# Fitting a minibinder to the helical face of a DUF4404 protein

The binder covers a largely helical surface of its target, a DUF4404 family protein from Cytophagales. Leucine, isoleucine and valine side chains form a hydrophobic floor, bordered by more polar residues. The 68-residue minibinder lays its second helix along that floor, with its first helix alongside.

Target: MATTSPTSQLDATLATLQGGLNKITDAASADLAGWLKTLHGNADLADVAQELQRLHDAIAHNQHGTIADSLSALSEQTKQAAVTATPDSQSRLYQLSDVLKQAAGQVGA

Starting binder: MEEMAILEEIIEAEQEEEERGESARPGAFLSRRLRRALRRLLRYILRTFREAFSDNPEYQAAGAANNN

Here is the predicted structure of the unmutated complex.
Amino acid sequence: MATTSPTSQLDATLATLQGGLNKITDAASADLAGWLKTLHGNADLADVAQELQRLHDAIAHNQHGTIADSLSALSEQTKQAAVTATPDSQSRLYQLSDVLKQAAGQVGA
Amino acid sequence: MEEMAILEEIIEAEQEEEERGESARPGAFLSRRLRRALRRLLRYILRTFREAFSDNPEYQAAGAANNN
Repeated sequence: MATTSPTSQLDATLATLQGGLNKITDAASADLAGWLKTLHGNADLADVAQELQRLHDAIAHNQHGTIADSLSALSEQTKQAAVTATPDSQSRLYQLSDVLKQAAGQVGA
Repeated sequence: MEEMAILEEIIEAEQEEEERGESARPGAFLSRRLRRALRRLLRYILRTFREAFSDNPEYQAAGAANNN
């Protein structure tokens, strides 16, 4: 039943993100792994975690087009996640979605 | 506020690449400034999602109930 589950894919995503983020900052890397597992319980947030892995890989491999595509996808996924967020978080998530869309346009140009 | 500063740095890094001579760098290499700005953005995204969905029992209950 759970031989191929989003949980396994999310765990691989977390490991990749933690490795990249640890090289830049030491902040909250272990808490990040636990927190991303919590995201797995929400289908919209599992998609976010997968796209964050894609974005991290694209940055590491200097792939401008892939970076722009990932930022655009994250913008949409963030907006969808904001629909179910608390009112306090919803405003920040909508603002983040807008920044991601602008960044995608900037990088893709 | 922090998200706008990150966006401004991305814009400035792209403008610096353009001014420095795009033809000298065919094939879409990211400048080190642009890569750093993008990684800062990635960290900000993760932090924002952590703050929005971690330690928020209201969202956990609402998320479970709002499966549309």

Nothing here has been assayed: structures and effects on binding are all model predictions. Each design is built on the incumbent, the best so far, and residues are the binder's unless marked as the target's.

## 1. L7W+N56T

L7W+N56T is expected to lower affinity sharply. Leu7 in the first helix rests against target Gln102 and Ala103, while loop residue Asn56 has no lasting contact. The variant cannot be placed reliably. An indole may be too bulky between these helices, though the edits are not separated.

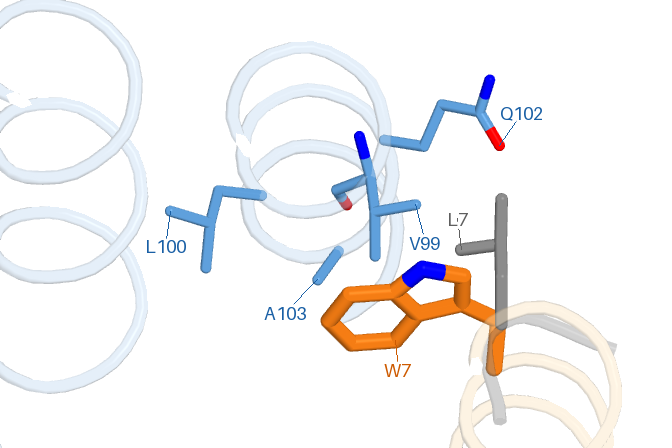
L7W near target Val99, Leu100, Gln102 and Ala103, with the old side chain gray, the new one orange and target residues blue. In every panel, a dashed line is a polar contact in that particular model; a bond that most other predictions lack is treated as absent in the text.

## 2. L38S+F53L

By the model's reckoning, L38S+F53L binds more weakly than the incumbent. In the second helix, Ser38 keeps target Ile59 but loses Ile67. Leu53 leaves the phenylalanine's pocket of target Leu45, Ala81, Ala85 and Leu93 for target Trp35 and Leu39. Both edits plausibly sacrifice hydrophobic burial.

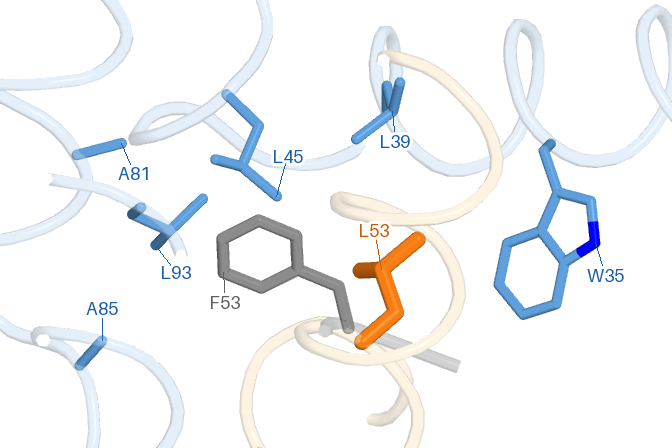
F53L with target Trp35, Leu39, Leu45, Ala81, Ala85 and Leu93.

## 3. R50K+A52S

Applied to the incumbent, R50K+A52S is predicted to be binding-neutral and is not kept. Lys50 preserves the contact with target Trp35 and adds target Leu10. Ser52 still meets target Leu93, but the backbone hydrogen bond to target Ser89 disappears, apparently at little net cost.

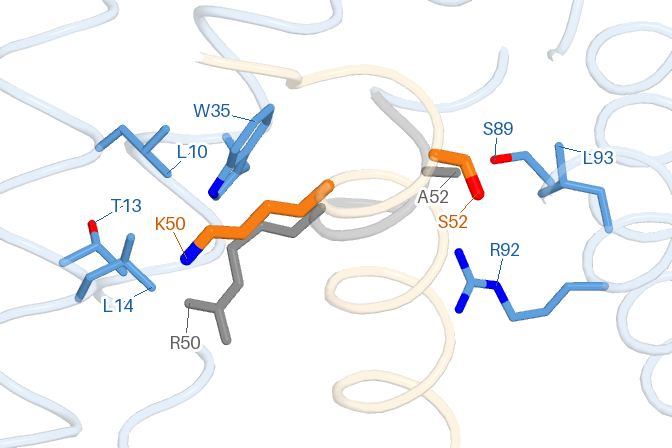
R50K+A52S near target Leu10, Trp35, Ser89 and Leu93.

## 4. L38F+F53E

The L38F+F53E variant will presumably bind far more weakly than the incumbent, and it has no dependable pose. Glutamate would bring charge into the nonpolar pocket that holds Phe53, while Phe38 might crowd target Ile59 and Ile67. Either could be responsible.

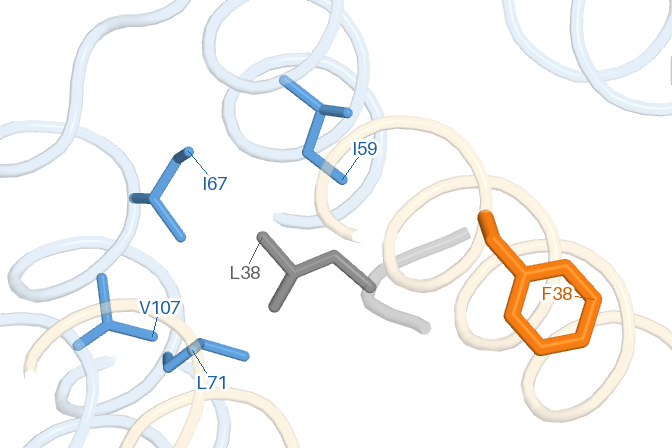
L38F laid onto the earlier design's pose, with target Ile59, Ile67, Leu71 and Val107.

## 5. L46V+Y59E

L46V+Y59E is expected to leave affinity intact, so the incumbent stays. Leu46 leans on target Leu32, whereas the shorter valine only grazes target Leu32 and Leu52, suggesting that this packing is dispensable. Position 59, in the third helix, has no steady partner either way.

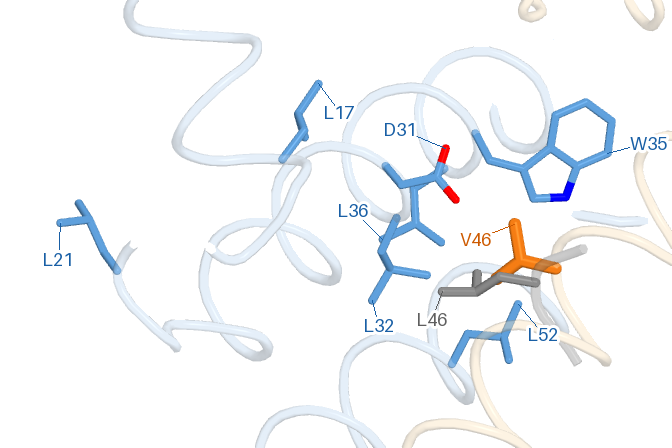
L46V near target Leu32, Trp35 and Leu52.

## 6. A28Y+Y59V

The model rates A28Y+Y59V level with the incumbent, which stands. Loop residue Ala28 touches target His64, while tyrosine merely brushes target Asn62, so the ring seems to add little. Val59 remains unengaged.

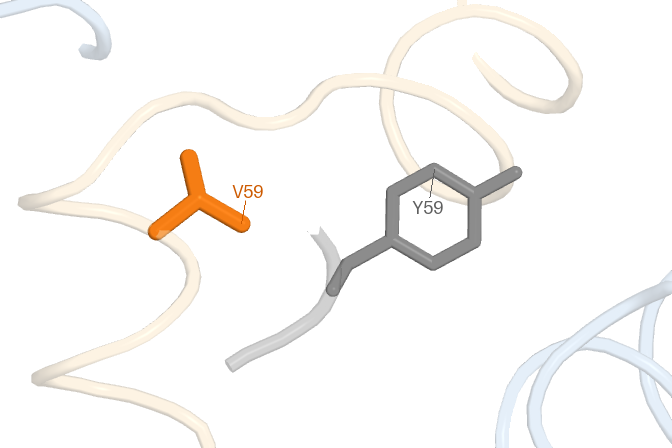
Y59V, with the old binder laid onto the new pose and no target residue near enough to draw.

## 7. E3L+E18R

E3L+E18R is predicted to favor binding and becomes the incumbent. Glu3 meets only target Val99, but leucine spreads across target Gln95, Leu96 and Val99, probably a better match for this largely nonpolar patch. At the helix's other end, previously idle position 18 just reaches target Ala109. The contacts point toward Leu3 without isolating it.

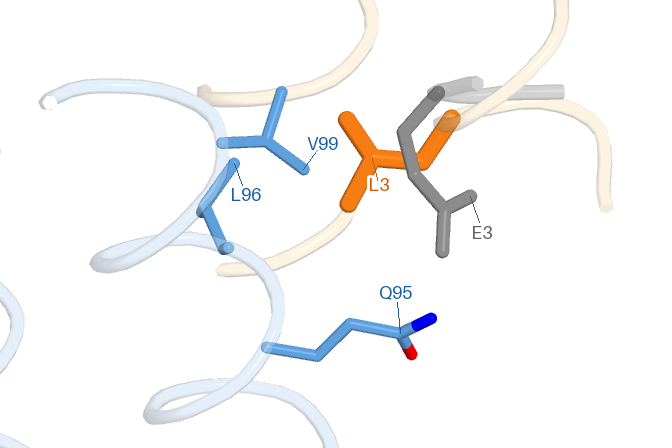
E3L with target Gln95, Leu96 and Val99.

## 8. E17R+L38I

E17R+L38I will presumably bind on par with the incumbent and is set aside. Arg17 settles against target His64, which glutamate only skims. Ile38 keeps target Ile59 and trades target Ile67 for Leu55, so a similarly sized aliphatic residue appears acceptable.

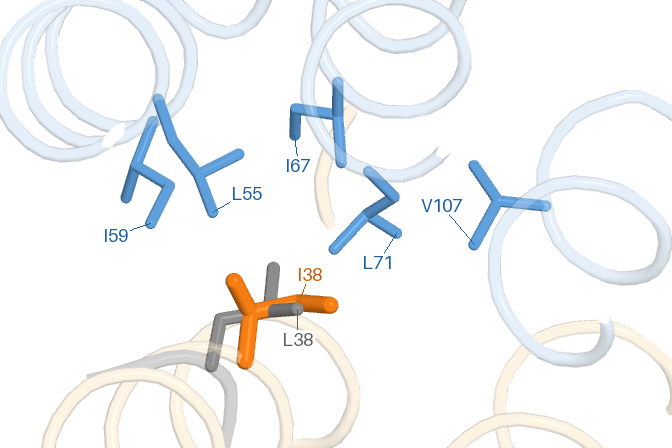
L38I among target Leu55, Ile59, Ile67, Leu71 and Val107.

## 9. M1S+S23R

M1S+S23R is expected to raise affinity, and both edits carry forward. Neither original residue holds the target steadily. Arg23 now extends from the loop to lie against target His64 and hydrogen-bond to the backbone of target Val107, while Ser1 scarcely reaches target Gln95. Glu17 and the Leu30 backbone also gain hydrogen bonds to target His64 and Asn62, respectively, suggesting a better-secured rim.

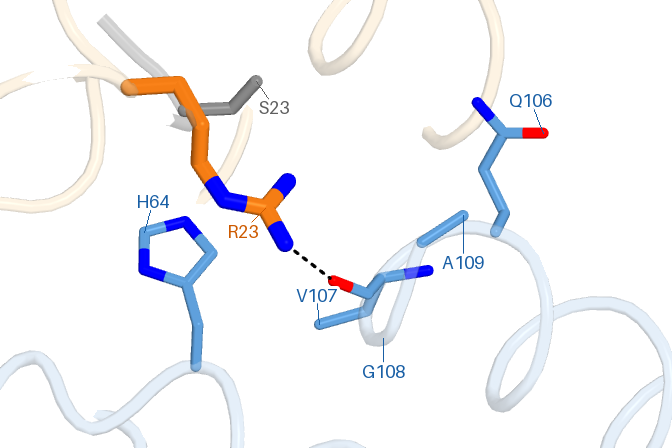
S23R near target His64, Val107 and Ala109.

## 10. L41K+F49Y

By the model's reckoning, L41K+F49Y is a far weaker binder, with no trustworthy pose. Leu41 covers target Leu100, and Phe49 sits among target Leu45, Val48, Thr78, Ala81 and Leu93. Burying either a charge or a hydroxyl in this core probably carries a desolvation cost.

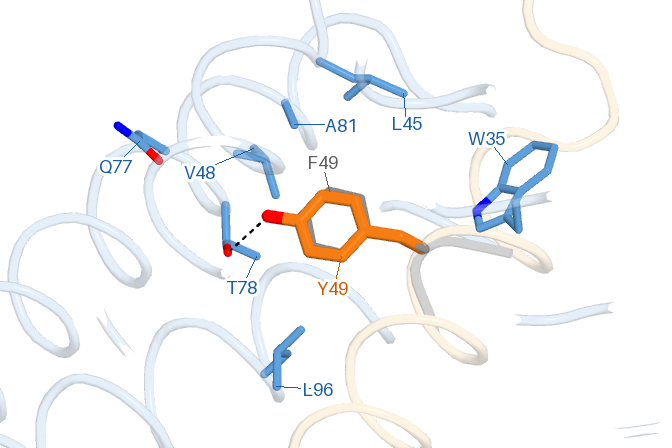
F49Y near target Leu45, Val48, Thr78 and Ala81.

## 11. L3F+S54D

Applied to the incumbent, L3F+S54D strongly disfavors predicted binding. Phe3 keeps leucine's partners, but Asp54 loses serine's contact with target Trp35. Leu7 also parts from target Val99, and Glu17 and Arg23 from target His64. The larger ring may displace the first helix, or aspartate may suit its hydrophobic surroundings poorly.

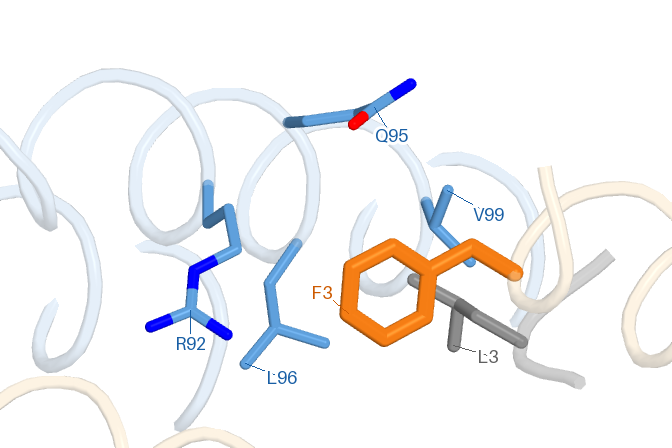
L3F with target Arg92, Gln95, Leu96 and Val99.

## 12. M4E+F29K

M4E+F29K will presumably match the incumbent's binding and is not retained. Glu4 gives up methionine's glancing contacts with target Gln95 and Val99. Lys29 lies against target Asn62 as phenylalanine does, so this loop position seems not to need a ring.

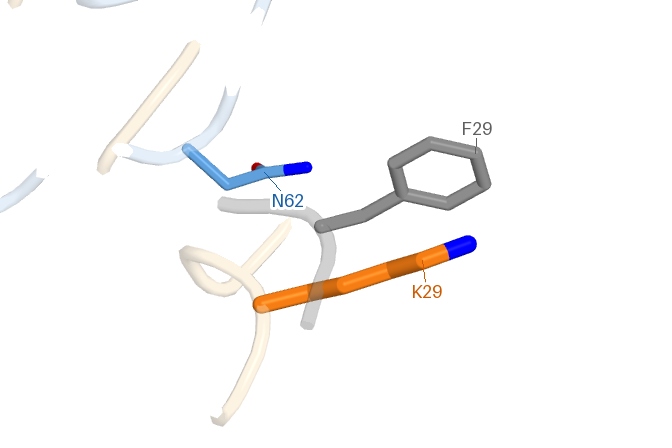
F29K beside target Asn62.

## 13. E51Q+Y59D

E51Q+Y59D is expected to preserve affinity, leaving the incumbent in place. Gln51 forfeits the salt bridge to target Arg92, and position 59 again finds no partner. The bridge apparently contributes little, as is common where water competes for the charges.

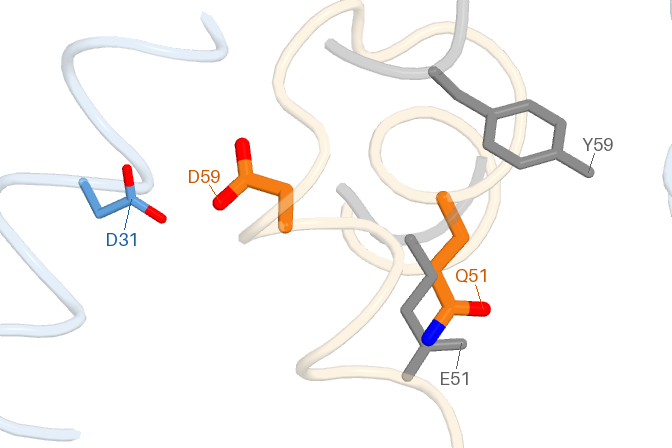
E51Q+Y59D, with the old binder laid onto the new pose and target Asp31 drawn.

## 14. F29K+S54I

The model makes F29K+S54I a stronger binder, and it takes over as incumbent. Lys29 retains target Asn62. Position 54, late in the second helix, shifts from target Trp35 to Thr38, and Asn56 gains a hydrogen bond to target Thr86. The gain comes despite Glu58 approaching the like-charged target Asp88. Since F29K also occurs in neutral design 12, isoleucine's nonpolar bulk is the likelier cause, though it is never tested alone.

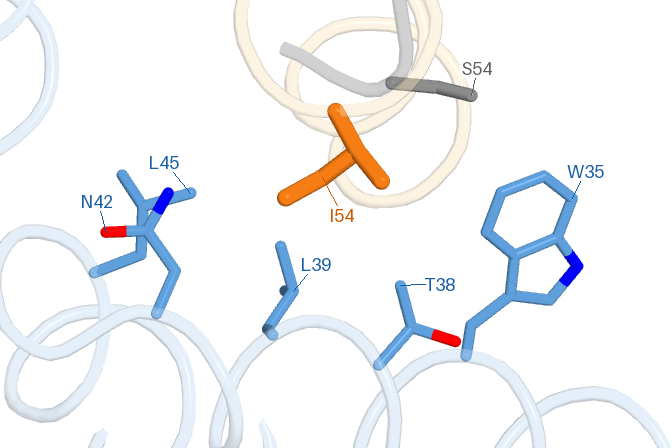
S54I near target Trp35, Thr38, Leu39 and Leu45.

## 15. E14A+G63K

E14A+G63K is computed to favor binding and is carried forward. Ala14 keeps glutamate's contact with target Gln106, while Lys63 brings an unengaged third-helix position just within reach of target Asn42. Arg18 now hydrogen-bonds to target Gln106, Glu17 regains its bond to target His64, and Ile10 meets target Ala103. Alanine may let the first helix seat better, but the credit cannot be divided.

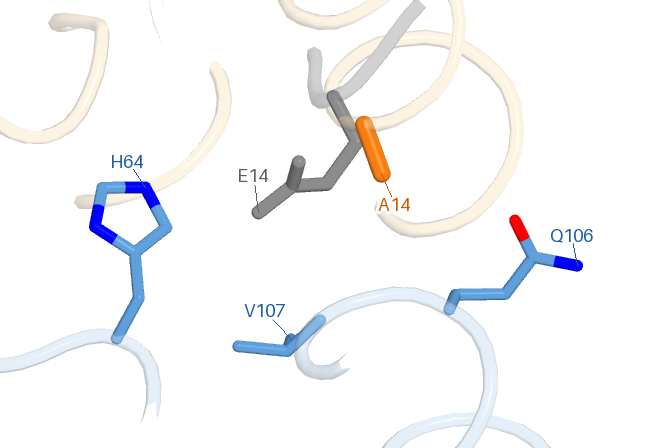
E14A with target His64, Gln106 and Val107.

## 16. I11N+R50Y

I11N+R50Y will presumably bind about as well as the incumbent, which remains. Asn11 touches target Gln106 as isoleucine does, while Tyr50 loses arginine's contact with target Trp35. Both positions look tolerant.

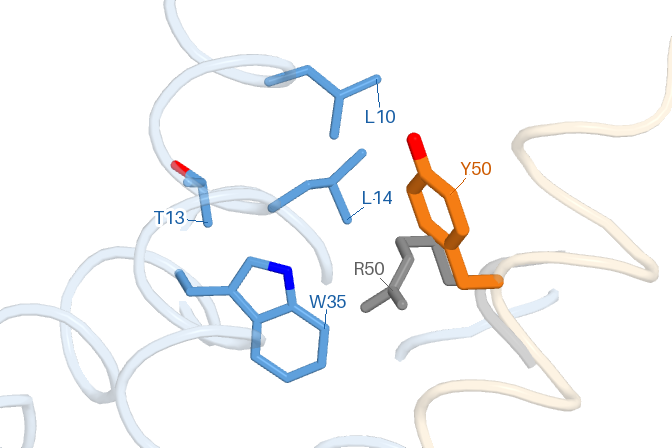
R50Y near target Leu10, Thr13, Leu14 and Trp35.

## 17. R18G+L34Y

R18G+L34Y is expected to lower affinity. Glycine removes arginine's hydrogen bonds to target Gln106 and its contact with target Ala109, and may loosen the helix. Tyr34 reaches target Val107, where leucine only grazes target His64. Glu17 and Arg23 lose target His64 as well, a disturbance either edit could cause.

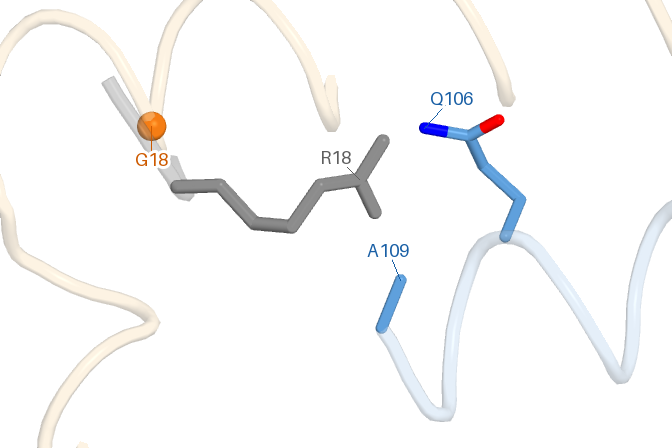
R18G beside target Gln106 and Ala109.

## 18. I11A+R35K

By the model's reckoning, I11A+R35K is as good a binder as the incumbent but does not displace it. Ala11 still meets target Gln106. Lys35 maintains arginine's hydrogen bond to target Asn62 and adds contact with target Ile59, consistent with one long cationic donor replacing another.

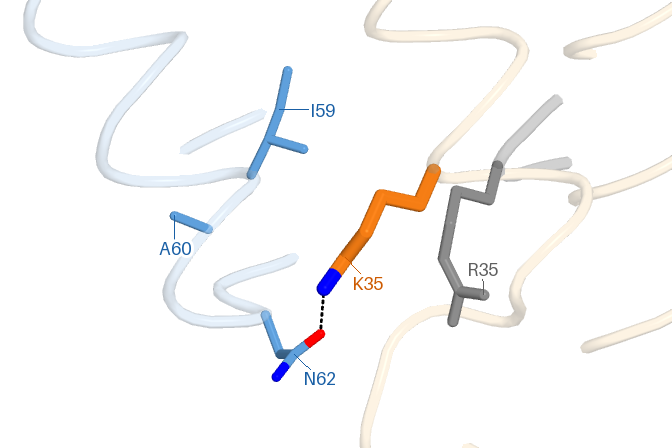
R35K with target Ile59, Ala60 and Asn62.

## What the target wants

Design 15 is the best overall, predicted to bind far better than the start. It carries M1S+E3L+E14A+E18R+S23R+F29K+S54I+G63K.

Final binder: SELMAILEEIIEAAQEERERGERARPGAKLSRRLRRALRRLLRYILRTFREAFIDNPEYQAAKAANNN

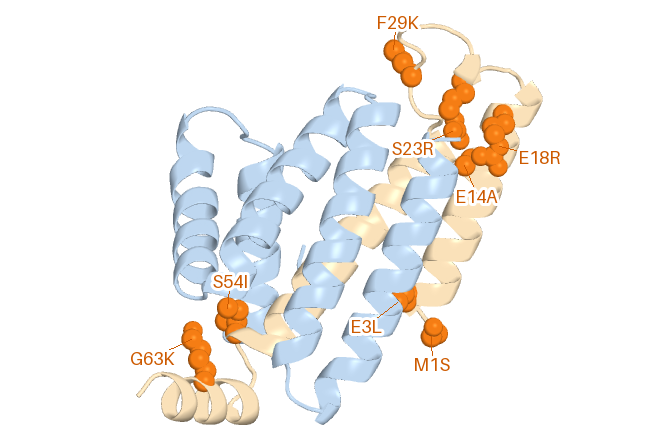
The final complex, with the target pale blue, the binder pale orange and side chains that differ from the start as orange spheres.

Because the edits come in pairs, individual preferences are inferences. The predictions favor a hydrophobic second helix: leucine or isoleucine at 38, leucine at 41, and phenylalanine at 49 and 53, with Ile54 extending the patch over target Thr38, Leu39 and Leu45. Leu42 and Ile45 also lie in this core but are never varied.

On the first helix they favor Leu3, Leu7 and a small residue at 14. At the rim they favor long hydrogen-bond donors, with Arg18 reaching target Gln106 and Arg23 the backbone of target Val107 and Ala109. Positions 11, 29, 50, 51 and 59 appear permissive.

The predictions argue against putting charge or polarity into the core, aspartate at 54 or glycine at 18, and against swapping the leucines at 3, 7, 34 or 38 for bulky aromatics.